Side-chain swaps in a nanobody designed against a DUF7673 family protein

The target was a DUF7673 family protein from Gammaproteobacteria.

Target sequence: ADPIEQDDTQWQRTRAAREAAGLPALVRLFEVAQTHGGQAATVRRFLLGLYNGHAWPMNLNDLRGLDGSTQADVLAVLAMDMSPRREIHHYVAGAEALLRTWGQRRTKKR

Starting nanobody (VHH), numbered sequentially along the chain: DVQLQASGGGSVQAGGSLRLSCVASQNLPENALMGWYRQVPGSQRERVALILGDVTDYAGSVEGRFTISRDNAKNSIYLQMNNLKPEDSAVYYCRAQLDREYWGQGTQVTVSS

All structures here were modeled, and every effect on binding is a prediction drawn from them rather than a measurement.

In round 1, L52I rendered the binder neither more nor less potent in its predicted binding than the starting design, which remained the parent sequence. Leu52 in CDR2 had rested against target Val27 and Val92. Ile52 kept Val92 and exchanged Val27 for Leu23, while binder Val55 reached target Ala20 and binder Asp57 lost its packing against target Arg28. This nonpolar patch apparently accepted either isomer.

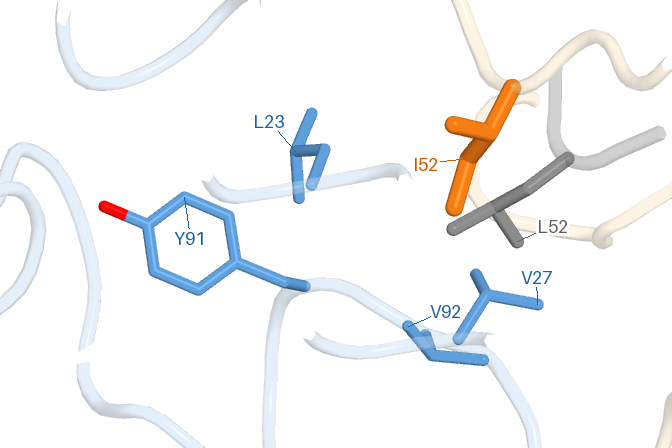
L52I is shown with target Leu23, Val27, Tyr91 and Val92, with the old side chain gray, the new one orange and target residues blue. These views use one predicted model apiece and draw its polar contacts as dashes; the text counts only contacts that most of the models share.

In round 2, the N31Q variant's predicted affinity was higher than that of the parent sequence, and the swap was carried forward. Asn31 in CDR1 had lain against Ala93 in a target loop and formed a backbone-to-backbone hydrogen bond with it. Gln31, a methylene longer, met target Gly94 instead. The extra reach may have suited the loop, although the contacts alone did not explain why giving up a hydrogen bond was favorable.

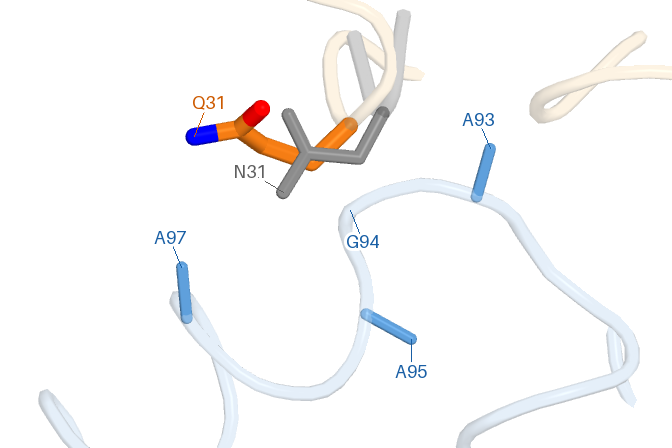
N31Q is shown near target Ala93, Gly94, Ala95 and Ala97, with the old binder superposed on the new pose.

In round 3, L33F was a predicted loss for binding and was not kept. Leu33 in CDR1 had fitted against Phe30 and Glu31 on a target helix, whereas Phe33 met Val27 and the binder shifted. Binder Gln31 moved from target Gly94 to Tyr91 and a backbone hydrogen bond with Ala93. Binder Leu52 gained target Leu23, but binder Glu30 and Leu50 lost target Ala93 and Glu31, respectively. The rigid ring probably did not fit the space that leucine had occupied.

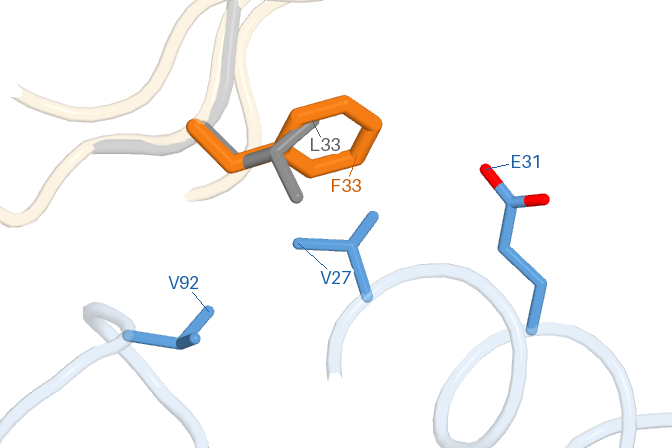
L33F is shown near target Val27, Glu31 and Val92, with the old binder superposed on the new pose.

In round 4, E30Y/L98T, when placed in the parent sequence, shifted predicted binding very unfavorably and was discarded. Binder Glu30 in CDR1 had contacted target Ala93, and binder Leu98 in CDR3 had only grazed target Gln34. The variant could not be placed reliably on the target, so its contacts were unknown. Either the bulky ring or the smaller, polar threonine could have been responsible.

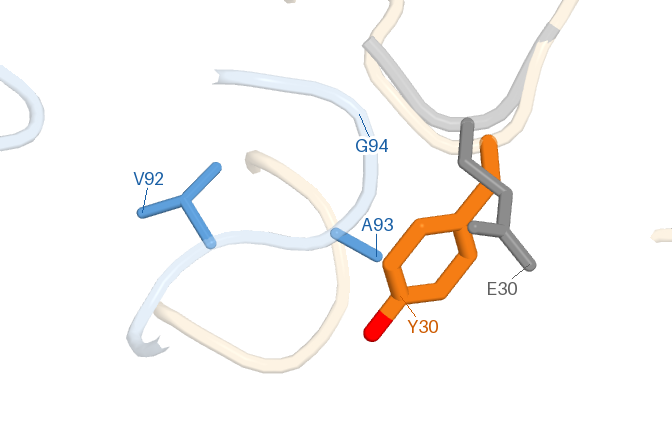
E30Y is shown near target Val92, Ala93 and Gly94, with the variant superposed on the parent's pose.

In round 5, the binder bearing L33H was predicted to stick to the target far worse than the parent sequence, which was retained. No dependable binding arrangement emerged once histidine replaced the leucine beside target Phe30 and Glu31. Together with L33F, this suggested that the site preferred an aliphatic side chain to a ring, with the polarity of histidine perhaps adding a further cost.

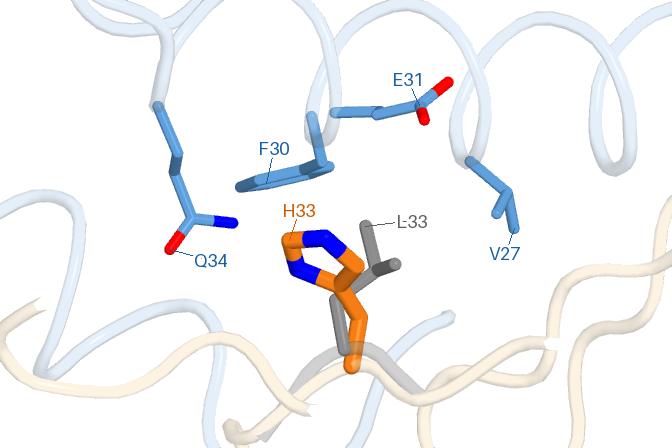
L33H is shown near target Val27, Phe30, Glu31 and Gln34, with the variant superposed on the parent's pose.

In round 6, L52P/D57H rendered the binder much less potent in its predicted binding, and neither swap was kept. In the parent's CDR2, Leu52 had covered target Val27, Phe30 and Val92, while Asp57 had lain along Pro24, Val27 and Arg28, forming a salt bridge with the arginine. The variant's position was uncertain. Proline could have strained the loop and histidine removed the negative charge, but their effects could not be separated.

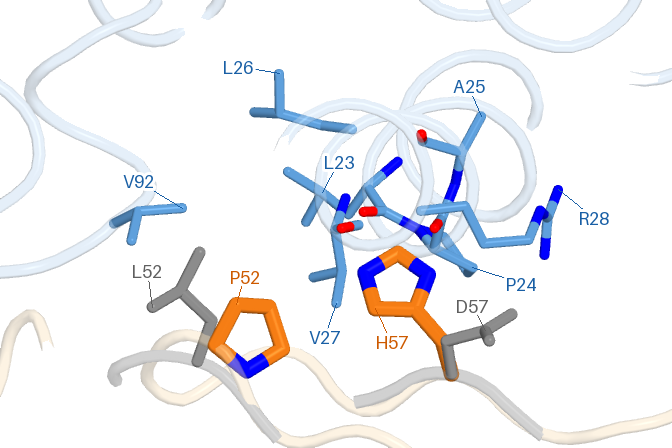
L52P/D57H is shown near target Leu23, Pro24, Val27, Arg28 and Val92, with the variant superposed on the parent's pose.

In round 7, the D57N variant's computed affinity was far lower than that of the parent sequence, and the swap was dropped. The model yielded no trustworthy complex. Asparagine is nearly the same size and shape as aspartate but is neutral, so this result pointed to the salt bridge with target Arg28 as a major contribution of binder Asp57.

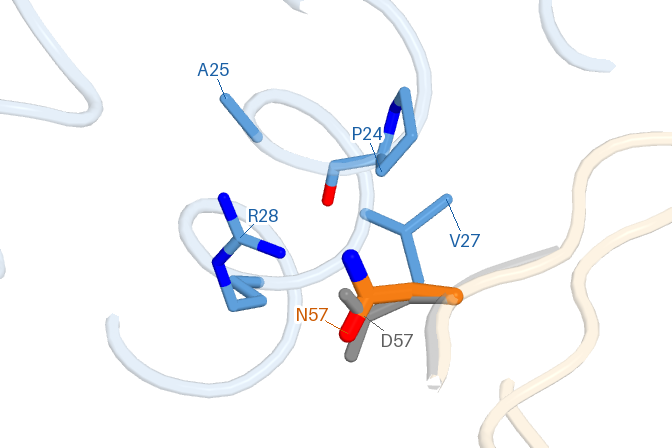
D57N is shown near target Pro24, Ala25, Val27 and Arg28, with the variant superposed on the parent's pose.

In round 8, D57L was a loss for predicted binding and was set aside. Leu57 still touched target Pro24, Val27 and Arg28, but the salt bridge was gone and the binder shifted. Binder Gln31 left target Gly94 for Tyr91, Val92 and a backbone hydrogen bond with Ala93, while binder Glu30 lost target Ala93 and binder Leu33 lost target Phe30. Nonpolar packing may have made leucine less damaging than asparagine, without making up for the charge.

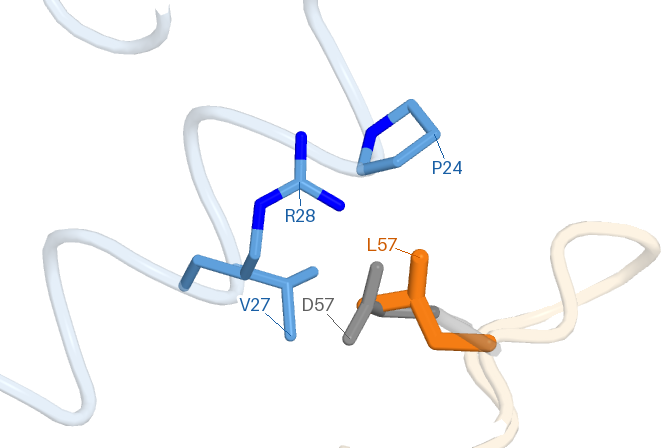
D57L is shown with target Pro24, Val27 and Arg28.

In round 9, D57P/L98S, introduced into the parent sequence, shifted modeled binding unfavorably and was not adopted. Pro57 retained only target Pro24, and Ser98 exchanged a marginal contact with target Gln34 for a backbone hydrogen bond to Gly94. In the altered pose, binder Leu33 moved from target Phe30 to Val27, binder Tyr37 and Val55 gained target Glu31 and Pro24, respectively, and binder Glu30 and Gln31 lost their loop contacts. The missing salt bridge was a plausible cause, though neither swap was tested alone.

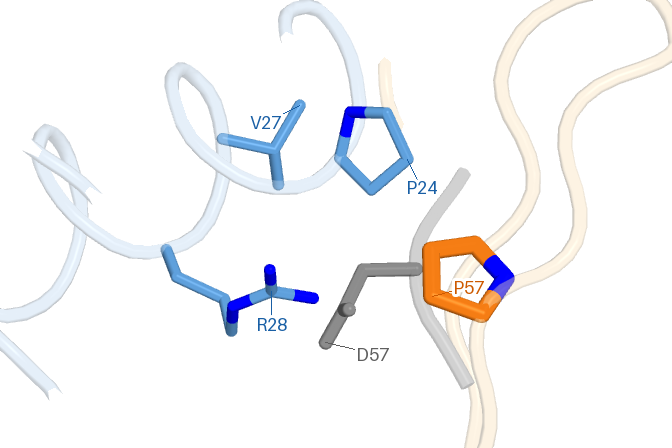
D57P is shown with target Pro24, Val27 and Arg28.

In round 10, the binder bearing L52Q was expected to stick far worse than the parent sequence, which stayed in place. The variant had no credible docked arrangement. Target Val27, Phe30 and Val92, the neighbors of binder Leu52, offer no side-chain hydrogen-bonding partners, so burying an amide there was probably costly. The tolerance of isoleucine in round 1 agreed with this reading.

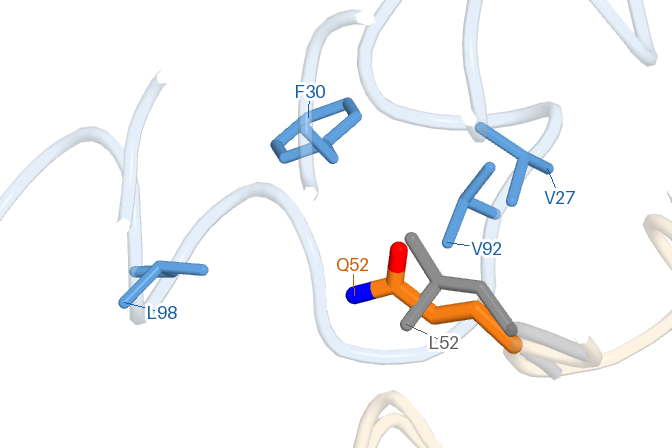
L52Q is shown near target Val27, Phe30, Val92 and Leu98, with the variant superposed on the parent's pose.

In round 11, L50K rendered the binder far less potent by prediction and was rejected. Leu50 in CDR2 had sat against target Val27, Arg28 and Glu31, and the lysine variant could not be positioned with confidence. Although lysine might in principle pair with target Glu31, it would also bring a positive charge beside Val27 and Arg28. Leucine probably suited the nonpolar portions of these side chains better.

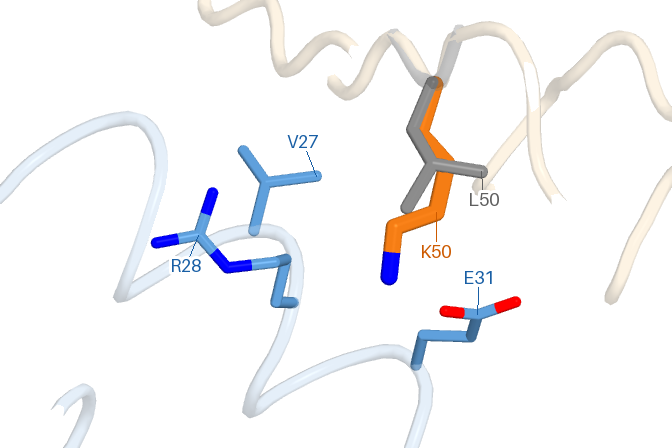
L50K is shown near target Val27, Arg28 and Glu31, with the variant superposed on the parent's pose.

In round 12, the L50H variant's modeled affinity was far below that of the parent sequence, which was again retained. Its placement against target Val27, Arg28 and Glu31 was unreliable. Because a largely neutral polar ring fared as poorly as lysine, charge alone seemed insufficient as an explanation, and the loss of leucine's hydrophobic fit was the likelier common cause.

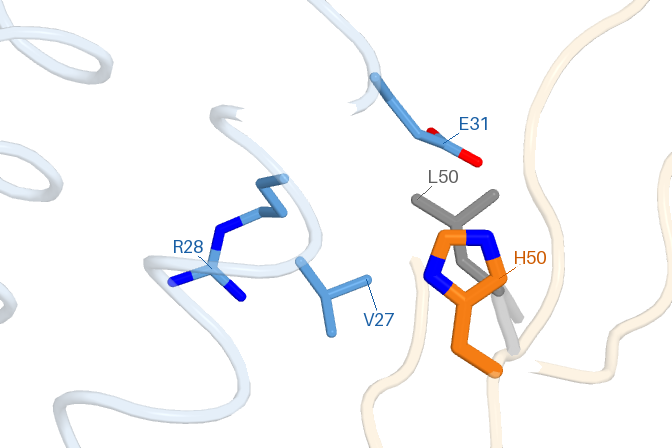
L50H is shown with target Val27, Arg28 and Glu31.

In round 13, Q97I was a large predicted gain for binding, and the variant became the parent sequence. Gln97 in CDR3 had leaned on target Gln34, and Ile97 did the same, so no new partner accounted for the gain. A branched hydrocarbon may have covered the methylenes of Gln34 more snugly, with less flexibility to lose and no amide to strip of water.

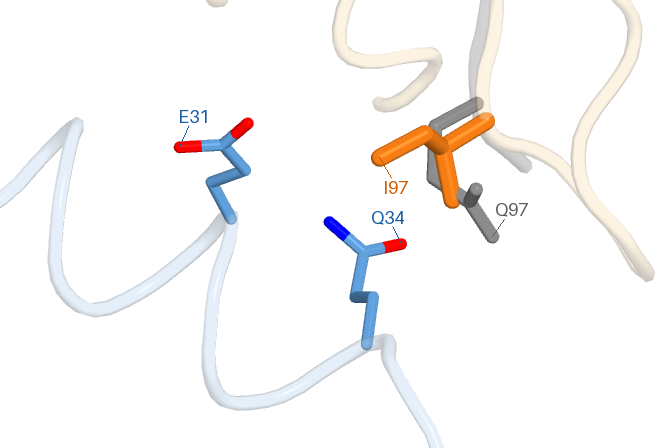
Q97I is shown with target Glu31 and Gln34.

In round 14, T56V, when placed in the parent sequence, left predicted binding about where it was and was not carried forward. Thr56 in CDR2 had only brushed target Pro24, as did Val56. Exchanging a hydroxyl for a methyl group presumably mattered little at a position so peripheral to the interface.

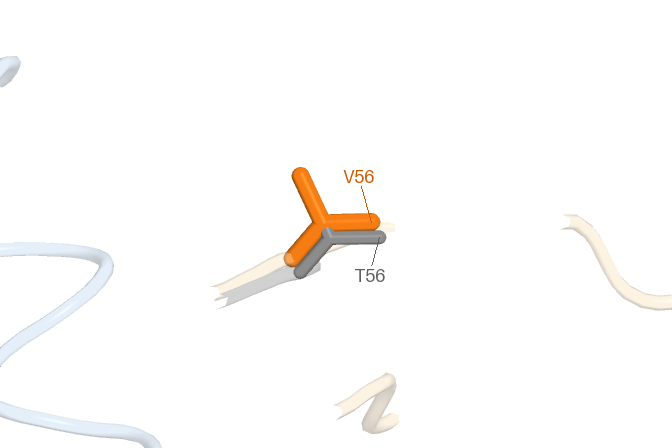
T56V is shown, with no target residue close enough to be drawn.

In round 15, the binder bearing Q31N/L52F was predicted to stick less well than the parent sequence, and the pair was not kept. Asn31 contacted target Gly94 as Gln31 had. Phe52 preserved leucine's contacts with target Val27, Phe30 and Val92 and added Ala95, while binder Asp57 lost target Val27. Round 2 suggested that the return to asparagine contributed, but this pair could not establish which swap was responsible.

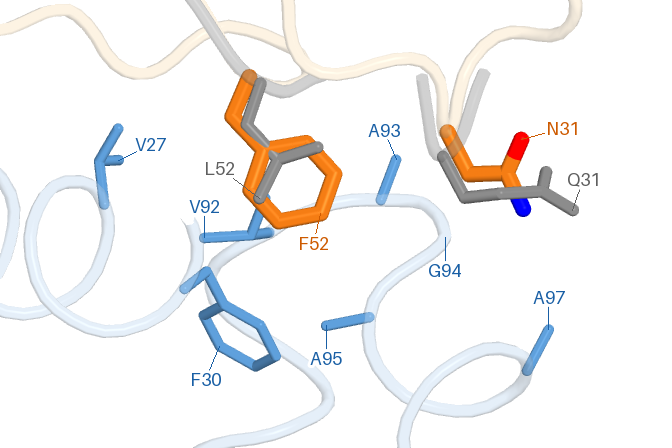
Q31N/L52F is shown with target Val27, Phe30, Val92, Ala93, Gly94 and Ala95.

In round 16, L52F/V55L rendered the binder more potent in its predicted binding, and both swaps entered the parent sequence. Phe52 met target Val27, Phe30 and Val92, as leucine had. Nearby in CDR2, Leu55 kept valine's contacts with target Leu23, Val27 and Val92 and extended to Tyr91. The larger side chains probably filled the hydrophobic patch between helix and loop more completely. Neither was tested alone, so the gain belonged to the pair.

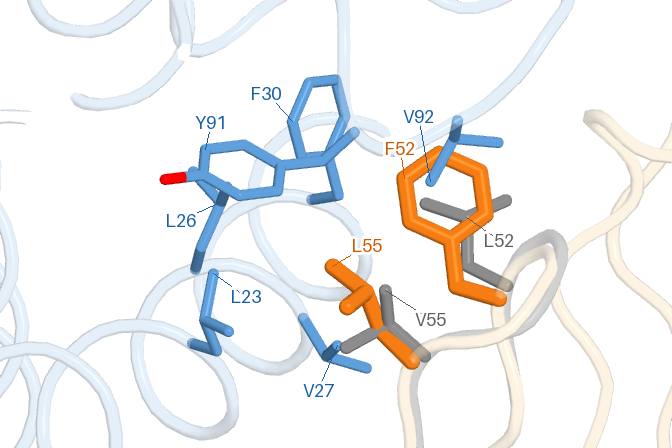
L52F/V55L is shown with target Leu23, Leu26, Val27, Phe30, Tyr91 and Val92.

In round 17, the Q31Y variant's predicted affinity was about the same as that of the parent sequence, and glutamine was retained. Tyr31 lay against target Gly94 just as Gln31 had. Glycine has no side chain, so this part of the loop probably left room for a ring while offering it little extra to grip.

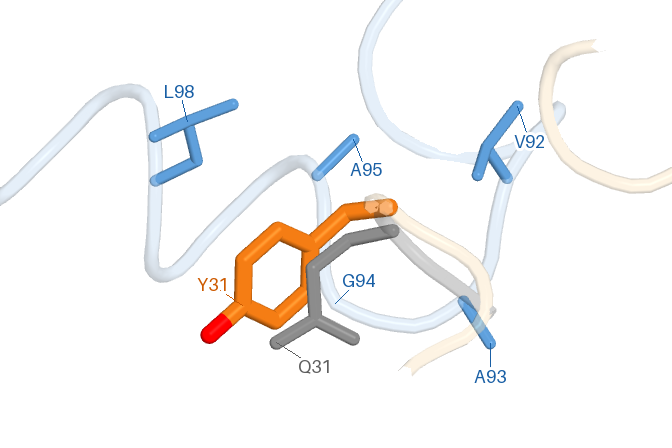
Q31Y is shown with target Val92, Ala93, Gly94, Ala95 and Leu98.

In round 18, I97S was a predicted loss for binding, and isoleucine was kept. Ile97 had pressed against target Gln34, which the small, polar Ser97 scarcely reached. Taken with round 13, this suggested that the position benefited from both enough bulk to meet Gln34 and a nonpolar surface.

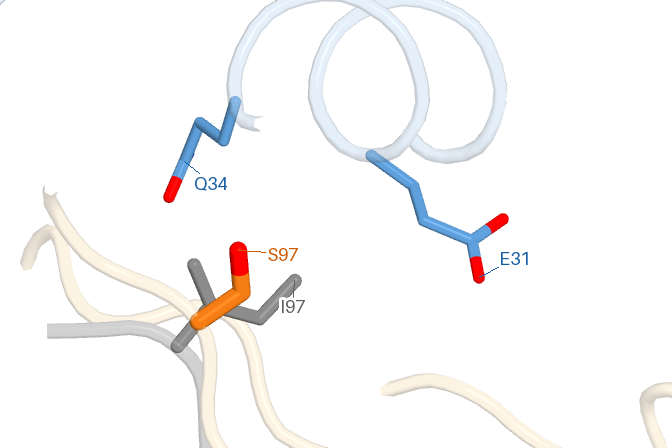
I97S is shown with target Glu31 and Gln34.

The best design overall came from round 16 and carried N31Q/L52F/V55L/Q97I. It was predicted to bind far better than the starting nanobody, with a confidently modeled interface.

Final sequence: DVQLQASGGGSVQAGGSLRLSCVASQNLPEQALMGWYRQVPGSQRERVALIFGDLTDYAGSVEGRFTISRDNAKNSIYLQMNNLKPEDSAVYYCRAILDREYWGQGTQVTVSS

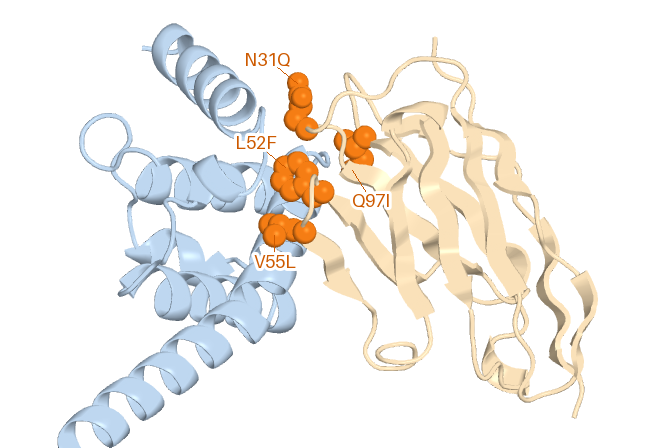
The whole final complex is shown with the target pale blue, the binder pale orange and the side chains that differ from the start as orange spheres.

The predictions favored a hydrophobic binder surface centered on target Val27. Binder Leu33 and Leu50 lay along the target helix, while Phe52 and Leu55 together covered the patch formed by target Leu23, Val27, Phe30, Tyr91 and Val92. Isoleucine at binder position 97 was preferred to glutamine or serine against target Gln34. At the target loop around Gly94, binder position 31 was better served by glutamine than by asparagine and also accepted tyrosine, whereas position 56 was indifferent between threonine and valine.

The predictions also favored a negative charge at binder position 57, where aspartate paired with target Arg28. In the final model, target Glu31 formed a hydrogen bond with binder Tyr37 and a salt bridge with binder Arg95, and binder Arg47 sat near the like-charged target Arg28, but these binder positions were never varied. The changes to avoid, on the modeled evidence, were removing the charge at binder position 57, placing polar or charged side chains at 50 or 52, putting rings at 33, and shrinking 97 to a small polar residue.